Mutating a minibinder against phytanoyl-CoA dioxygenase

The target is phytanoyl-CoA dioxygenase from a Poribacteria bacterium.

Target sequence: MKPYTNSNDVLNDAVALRKRAARDGYLFFTDLVDLAALRALRGRFEEILARHQWIDEGTAASDLLTTKEAVVEGMPEFIPVLEDFQRLEEFHAFAHDPGVLGMLGRLFGDTVLAHPRNIGRIVFPTTPTTPPHQDYVHIQGTPDVWTAWIPLGDCPRALGGIQVLAGSHRVGVYPVQRMSGAGGVGVPTDGLPGDWVAGDFTAGDALFFHSETIHEGLPNTTSDRFRLSVDYRYQAVSKPVTEASLLPHFNRFGWDWVYEGWQSADLQYYWREFDLELAPFTRDVYRFVEDGAAGPEHPPE

Starting binder sequence: RDELEEMKEQLEELEEEYEYFIEEFKKDGGKTRRAKAFFALYLAQFFEDFNNVKYSYDKAIEREEKEKE

Predicted starting complex, target first:
Amino acid sequence: MKPYTNSNDVLNDAVALRKRAARDGYLFFTDLVDLAALRALRGRFEEILARHQWIDEGTAASDLLTTKEAVVEGMPEFIPVLEDFQRLEEFHAFAHDPGVLGMLGRLFGDTVLAHPRNIGRIVFPTTPTTPPHQDYVHIQGTPDVWTAWIPLGDCPRALGGIQVLAGSHRVGVYPVQRMSGAGGVGVPTDGLPGDWVAGDFTAGDALFFHSETIHEGLPNTTSDRFRLSVDYRYQAVSKPVTEASLLPHFNRFGWDWVYEGWQSADLQYYWREFDLELAPFTRDVYRFVEDGAAGPEHPPE
Amino acid sequence: RDELEEMKEQLEELEEEYEYFIEEFKKDGGKTRRAKAFFALYLAQFFEDFNNVKYSYDKAIEREEKEKE
Repeated sequence: MKPYTNSNDVLNDAVALRKRAARDGYLFFTDLVDLAALRALRGRFEEILARHQWIDEGTAASDLLTTKEAVVEGMPEFIPVLEDFQRLEEFHAFAHDPGVLGMLGRLFGDTVLAHPRNIGRIVFPTTPTTPPHQDYVHIQGTPDVWTAWIPLGDCPRALGGIQVLAGSHRVGVYPVQRMSGAGGVGVPTDGLPGDWVAGDFTAGDALFFHSETIHEGLPNTTSDRFRLSVDYRYQAVSKPVTEASLLPHFNRFGWDWVYEGWQSADLQYYWREFDLELAPFTRDVYRFVEDGAAGPEHPPE
Repeated sequence: RDELEEMKEQLEELEEEYEYFIEEFKKDGGKTRRAKAFFALYLAQFFEDFNNVKYSYDKAIEREEKEKE
């Protein structure tokens, strides 16, 4: 596995930045985000984990230690934890980090729309990963959506992370295969060109990838530590956005419930100030190998 | 083809796919904690897709009903 290309050398050069992004389908930066905001958000996650007794008794929550049986997003036990962090003002505010928005503004050459649908990840030790995939099938609207993946602290390889198939965004959306036994739906990647790349993260580093870039989560192989991270999505405001991207993750509750108790209204309903072109969410983007679909296709622009 | 008819068919397909995976989980050797975690992760994504299609369908119904007025 090859390391990420560090793109700090092009961070402030819009032409070179766009060329790097077009070549690779991802961008990796060191020391990009506001560390004070990152630490504040991490502290809120630590409080939540401790409150739900996922942190081992007698240990500091900041050490993120657990020998508890793993809980993942599809399990009922995850729901109360999900609800607690989805309401955090800090969780949603961190998506508006000036380093992130500044870089994306140079990349897009347009006003940046941060999708309000923000995702928090809490990954137990030994948790399995999902198959390789392209986020476009889950997001839709314009294919020119970029995900920021940001760990809430140091994330060495043993905690997992993201591997990216460099350059895989260029040929469109692949058909997927239904995986029996292991579960899920994934892109068959055997024989695809390009290098899988991954790397270690120090707190403040960030990974960005295009919605058509093939990627896969790396396992948390530690015996006793949580990995905490966020997934934020962004696009140019002038491009179509899926109606679903304007809802909370899983859409269990509306935004009034999310915003209850926030100190500031500045980031409440911010996307309503734009005249957005809305698109519906559809299953038509899923094409299955089992139905005879053969190769990638570009989505309509 | 009627956009609403296509969305309704997509919801039915998702429901059938869900039932298929539930039956595979019940009858296979997916009894390990690891296999259960894989299945749960898949269900989380599947449930989100279902809710997204359902939301779009409900909005399309609302638009059609307003146009009748």

All structures here are computer models, and the effects on binding are predicted from them rather than measured.

1. What does p.Arg34Phe/p.Tyr55Phe do to the starting binder, the first template? The modelled interface deteriorates, and the template stays. Binder Arg34 only grazes target Pro128, while binder Tyr55 rests against target Glu243 and Leu247. Both mutations remove polar groups, but the mutant cannot be placed reliably on the target, so its contacts offer no explanation.

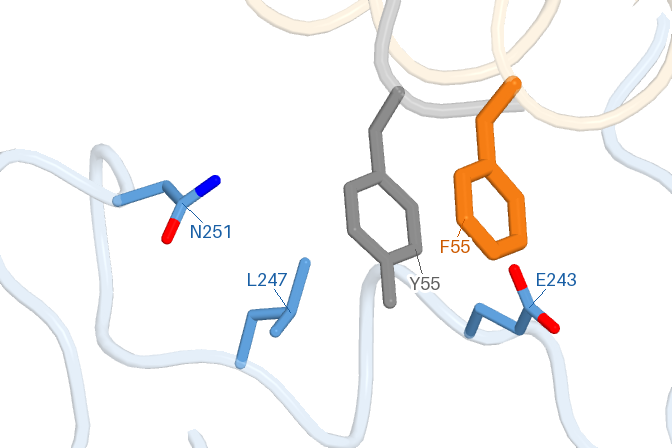
The p.Tyr55Phe site, with the old side chain in gray, the new one in orange, and target Glu243, Leu247 and Asn251 in blue. Each close-up shows one of several predicted models, with close polar atoms joined by dashes; the discussion ignores those that don't recur across predictions.

2. How does p.Leu41Gln/p.Ala44Thr/p.Glu48Met, in the binder's second helix, fare? Predicted affinity is lower, so the mutant is dropped. Gln41 and Thr44 hydrogen-bond to the target backbone, but Leu41's packing against target Val72, Pro128 and Thr130 is lost, as is Glu48's salt bridge to target Arg117. The new bonds may not repay these losses, though no single mutation can be blamed.

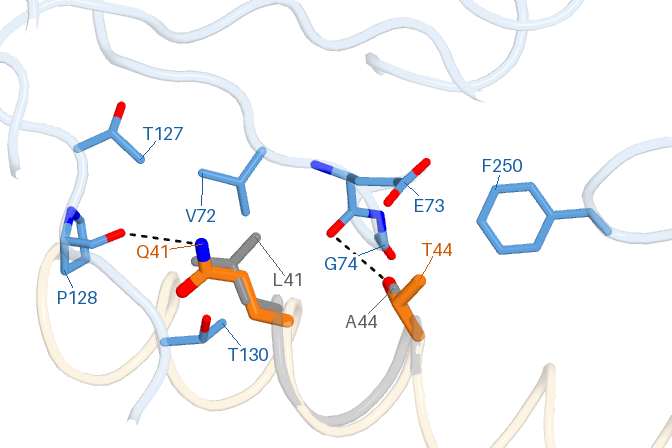
The p.Leu41Gln/p.Ala44Thr sites, with target Val72, Glu73, Gly74, Pro128 and Phe250.

3. What follows from p.Ala37Gly/p.Asn52Met? The pair is expected to reduce affinity and is discarded. In the template, Ala37 touches target Val72 and Pro128, and Asn52 hydrogen-bonds to target Arg117. Glycine tends to loosen helices and methionine cannot replace that bond, but with no trustworthy model of the bound mutant, these reasons are conjecture.

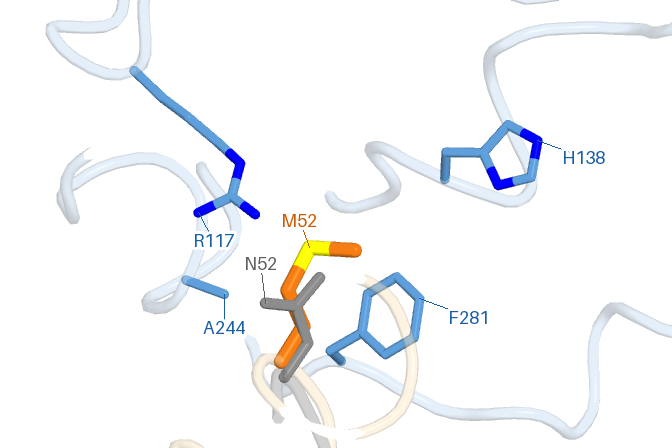
The p.Asn52Met site amid target Arg117, His138, Ala244 and Phe281.

4. Does p.Arg33His/p.Glu48Leu/p.Arg63Asn shift predicted affinity? It stays about level, and the template is retained. Salt bridges to target Glu69, Arg117 and Glu243 disappear. However, binder His33 keeps the hydrogen bond to target Ala70's backbone, Leu48 lies against target His249 and Phe250, and Arg34 gains a bond to target Thr126's backbone. The salt bridges therefore seem dispensable, or at least replaceable.

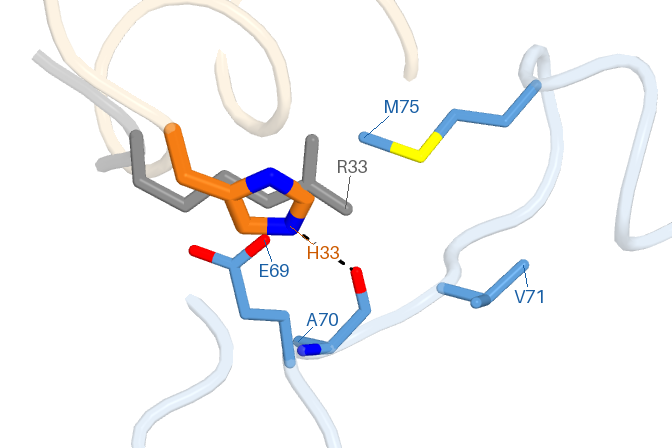
The p.Arg33His site beside target Glu69, Ala70 and Met75.

5. What is the effect of p.Val53Leu alone? The modelled interaction gets stronger, and this mutant becomes the template. Either side chain meets target Phe281, but contacts appear elsewhere: binder Phe21 with target Ala182, binder Ser56 with the same Phe281, and a hydrogen bond from binder Asp49 to target His138. Leucine reaches farther and suits a helix better than valine, which may help seat the binder.

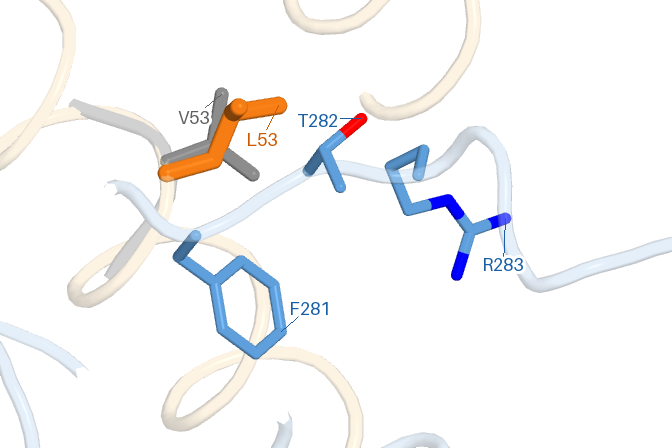
The p.Val53Leu site with target Phe281, Thr282 and Arg283.

6. How does p.Ala44Asn/p.Gln45Asn/p.Tyr55Arg compare with the new template? Its predicted affinity is lower, and it is set aside. The shorter Asn45 loses the hydrogen bond to target His138. Binder Ala40, Leu41 and Asp49 also lose contact with target Met75, Pro128 and Tyr286, respectively, perhaps because the bulkier Asn44 displaces the helix. Arg55 keeps tyrosine's partners, and a new salt bridge from binder Lys59 to target Glu243 apparently cannot compensate.

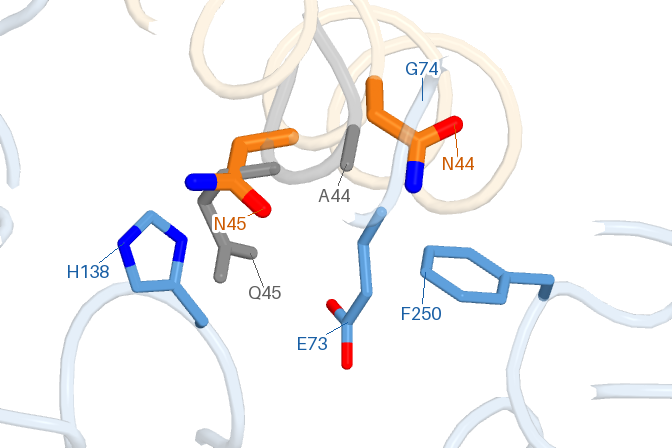
The p.Ala44Asn/p.Gln45Asn sites with target Glu73, Gly74, His138 and Phe250.

7. What happens with p.Arg33His/p.Tyr42Thr? The modelled interface improves, and both mutations are carried forward. His33 gives up the salt bridge to target Glu69 but still touches it and bonds to target Ala70's backbone. Where Tyr42 leans on target Gly184, Thr42 hydrogen-bonds to the backbone of target Ala182. A small polar side chain may suit this glycine-rich loop, although neither mutation is tested alone.

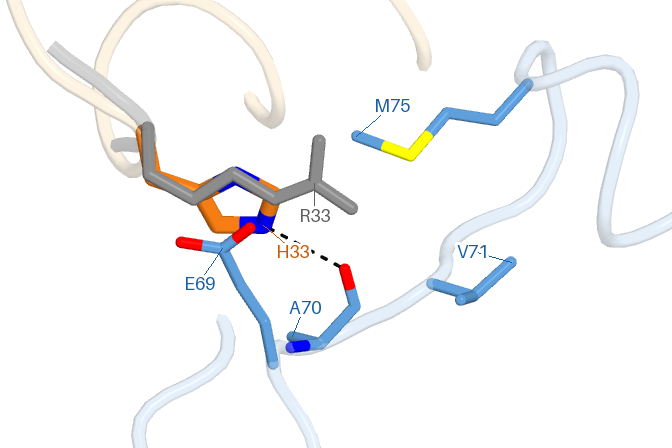
The p.Arg33His site with target Glu69, Ala70, Val71 and Met75.

8. What if p.His33Arg/p.Lys59Arg is applied next? The modelled interaction is essentially unchanged, so the template stands. Arg33 touches target Glu69 without recovering its salt bridge, and Arg59 settles against target Glu243. Tolerance of this reversal hints that Thr42 matters more in mutant 7, though the change at 59 clouds the comparison.

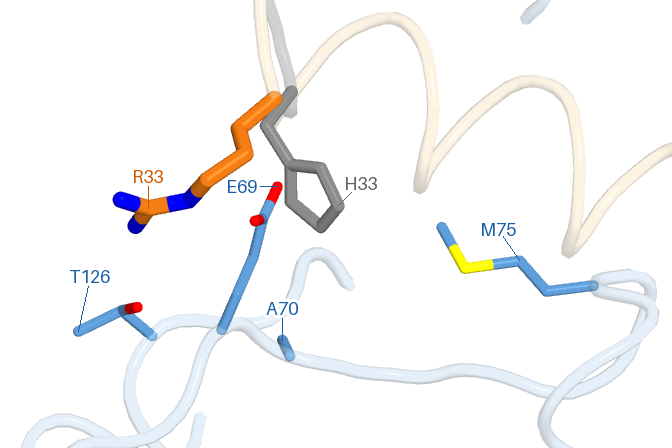
The p.His33Arg site near target Glu69, Ala70, Met75 and Thr126.

9. Does p.Arg34Tyr make a difference? Predicted affinity hardly moves, and Arg34 is kept. Both side chains lie against target Pro128, so the aromatic ring seems to offer nothing beyond what arginine supplies.

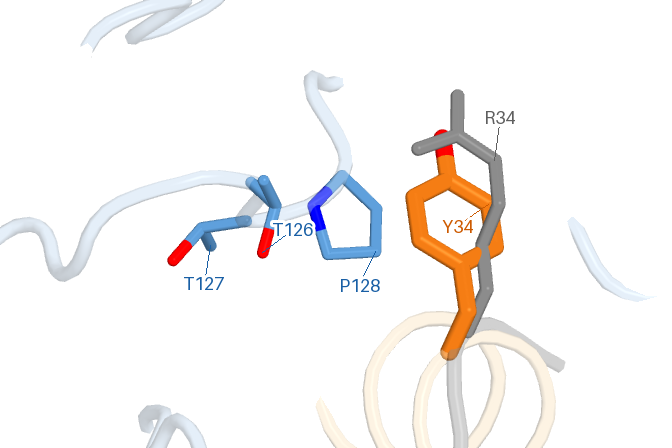
The p.Arg34Tyr site beside target Thr126, Thr127 and Pro128.

10. Where does p.Phe38Lys/p.Glu48Tyr lead? The modelled interface is about as good as before, and the template remains. Lys38 preserves the contact with target Pro128, plausibly through its hydrocarbon stem. Tyr48 trades the salt bridge to target Arg117 for a hydrogen bond and nestles among target His138, His249 and Phe250. Broader contact need not raise predicted affinity.

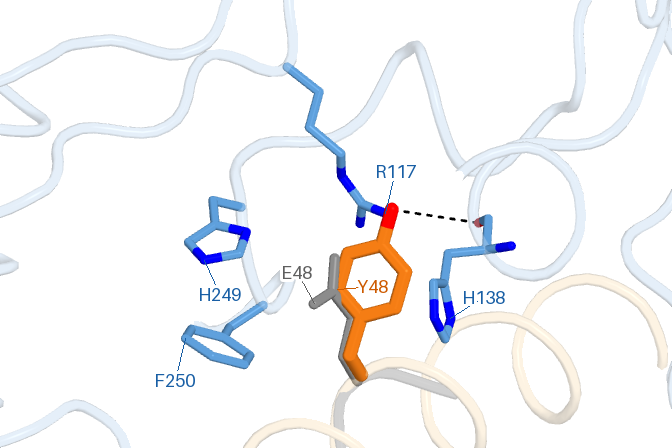
The p.Glu48Tyr site among target Arg117, His138, His249 and Phe250.

11. How does the binder respond to p.Gln10Lys/p.Arg63Lys? The modelled interaction gets weaker, and neither mutation is kept. Gln10, in the first helix, hydrogen-bonds to target Asp284 and the backbone of target Arg283, whereas Lys10 merely brushes Asp284 despite its opposite charge. Lys63 loses the salt bridge to target Glu243. Since mutant 4 tolerates losing that bridge, position 10 is the likelier cause.

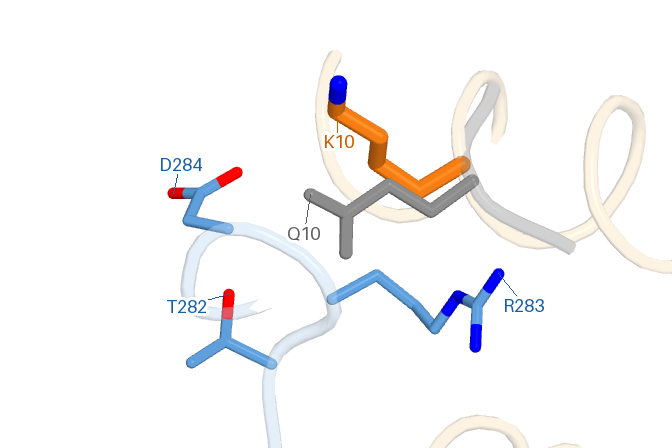
The p.Gln10Lys site with target Thr282, Arg283 and Asp284.

12. What comes of p.Ala37Met/p.Gln45Ser/p.Asp49Glu? The combination is expected to enhance affinity and becomes the template. Met37 keeps alanine's contacts with target Val72 and Pro128 and extends to target Met75 and Thr127. Ser45 bonds to the backbone of target Gly183 in place of target His138. Glu49 retains the salt bridge to target Arg283 but loses the bond to target Tyr286, while binder Glu13 and Leu53 newly engage that arginine. Fuller packing and the backbone bond may both help, but their shares cannot be separated.

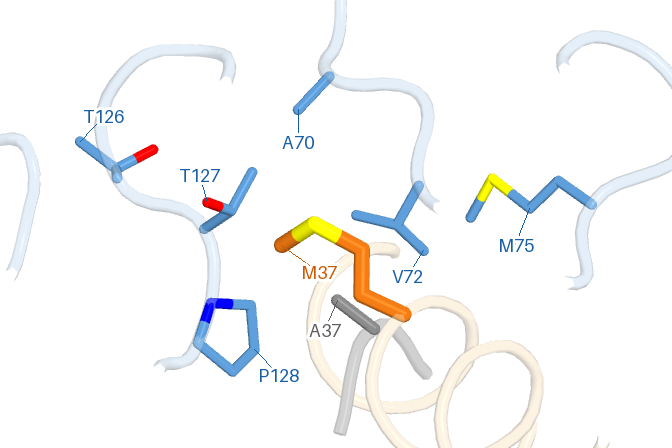
The p.Ala37Met site amid target Val72, Met75, Thr127 and Pro128.

13. What does p.Gln10Asn/p.Arg34Tyr bring? Predicted affinity falls, so the template holds. Asn10 still touches target Arg283 but lacks glutamine's hydrogen bonds to that residue's backbone and to target Thr282 and Asp284. Tyr34 meets target Pro128, as in the neutral mutant 9, which suggests that the shortened amide at 10 is responsible.

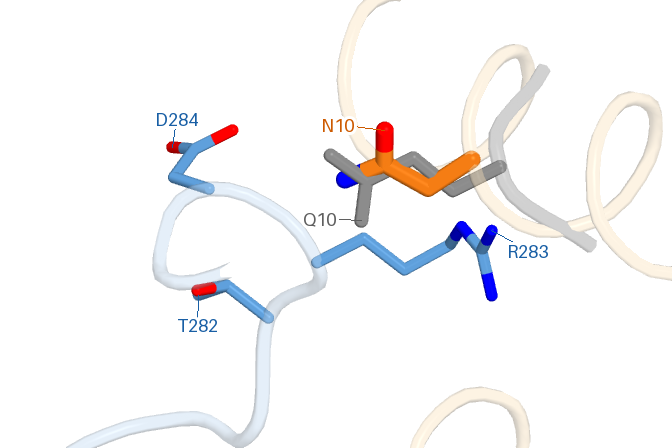
The p.Gln10Asn site beside target Thr282, Arg283 and Asp284.

14. How does p.Phe38Leu/p.Asn52His turn out? The modelled interaction is comparable, and the mutant is not adopted. Leu38 still reaches target Pro128. His52 stays against target Ala244 and Phe281 but loses the hydrogen bond to target Arg117, which forms a possibly compensating salt bridge with binder Glu48.

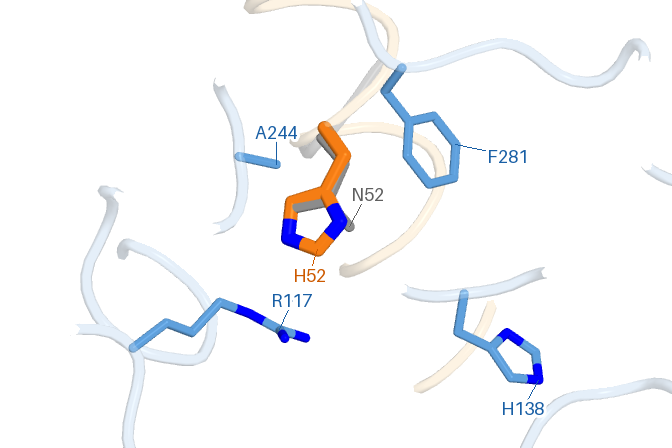
The p.Asn52His site with target Arg117, His138, Ala244 and Phe281.

15. What does p.Arg34Tyr do by itself on this template? It leaves predicted affinity about the same and is not kept. Arg34 skims target Thr126, while Tyr34 rests on target Pro128 to no evident benefit. This strengthens the case that Asn10 causes the decline in mutant 13.

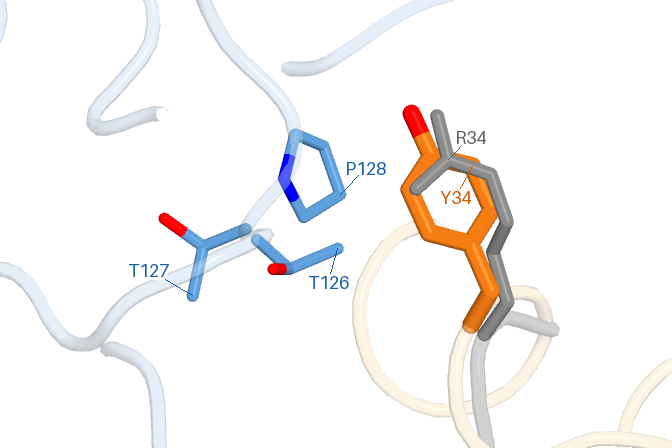
The p.Arg34Tyr site with target Thr126, Thr127 and Pro128.

The best design is mutant 12, whose confidently modelled interface is far better than the starting one. Altogether it carries p.Arg33His/p.Ala37Met/p.Tyr42Thr/p.Gln45Ser/p.Asp49Glu/p.Val53Leu.

Final binder sequence: RDELEEMKEQLEELEEEYEYFIEEFKKDGGKTHRAKMFFALTLASFFEEFNNLKYSYDKAIEREEKEKE

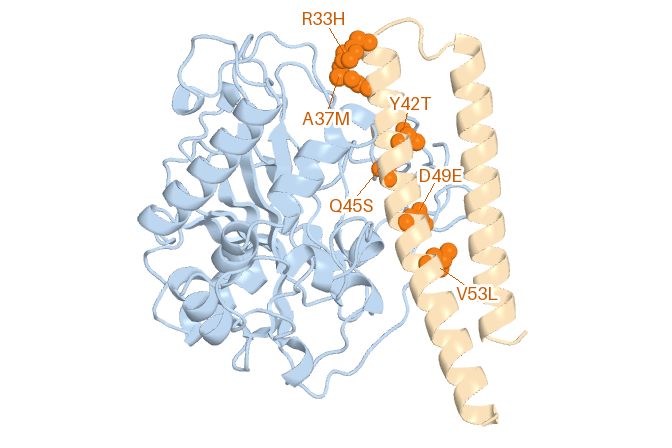
The whole final complex, with the target in pale blue, the binder in pale orange and side chains that differ from the start as orange spheres.

The predictions favor a binder that grips the target's Phe281 to Asp284 loop, using leucine at 53 for packing, glutamine at 10 for hydrogen bonds, and acidic residues at 13, 17 and 49 around target Arg283. Of the adopted mutations, only Leu53 shows its benefit in isolation. The favored design also sets hydrophobic Met37 and Leu41 against target Val72 and Pro128, and offers small hydroxyl side chains at 42 and 45 to the backbone of the target's Gly181 to Gly183 loop.

Binder positions 33, 34, 38 and 48 appear tolerant. The models argue most clearly against shortening Gln10, and probably against lysine there. More tentatively, since these changes come only in combinations, they disfavor glycine at 37, a polar residue at 41, enlarging Ala44, methionine at 52 and replacing Tyr55.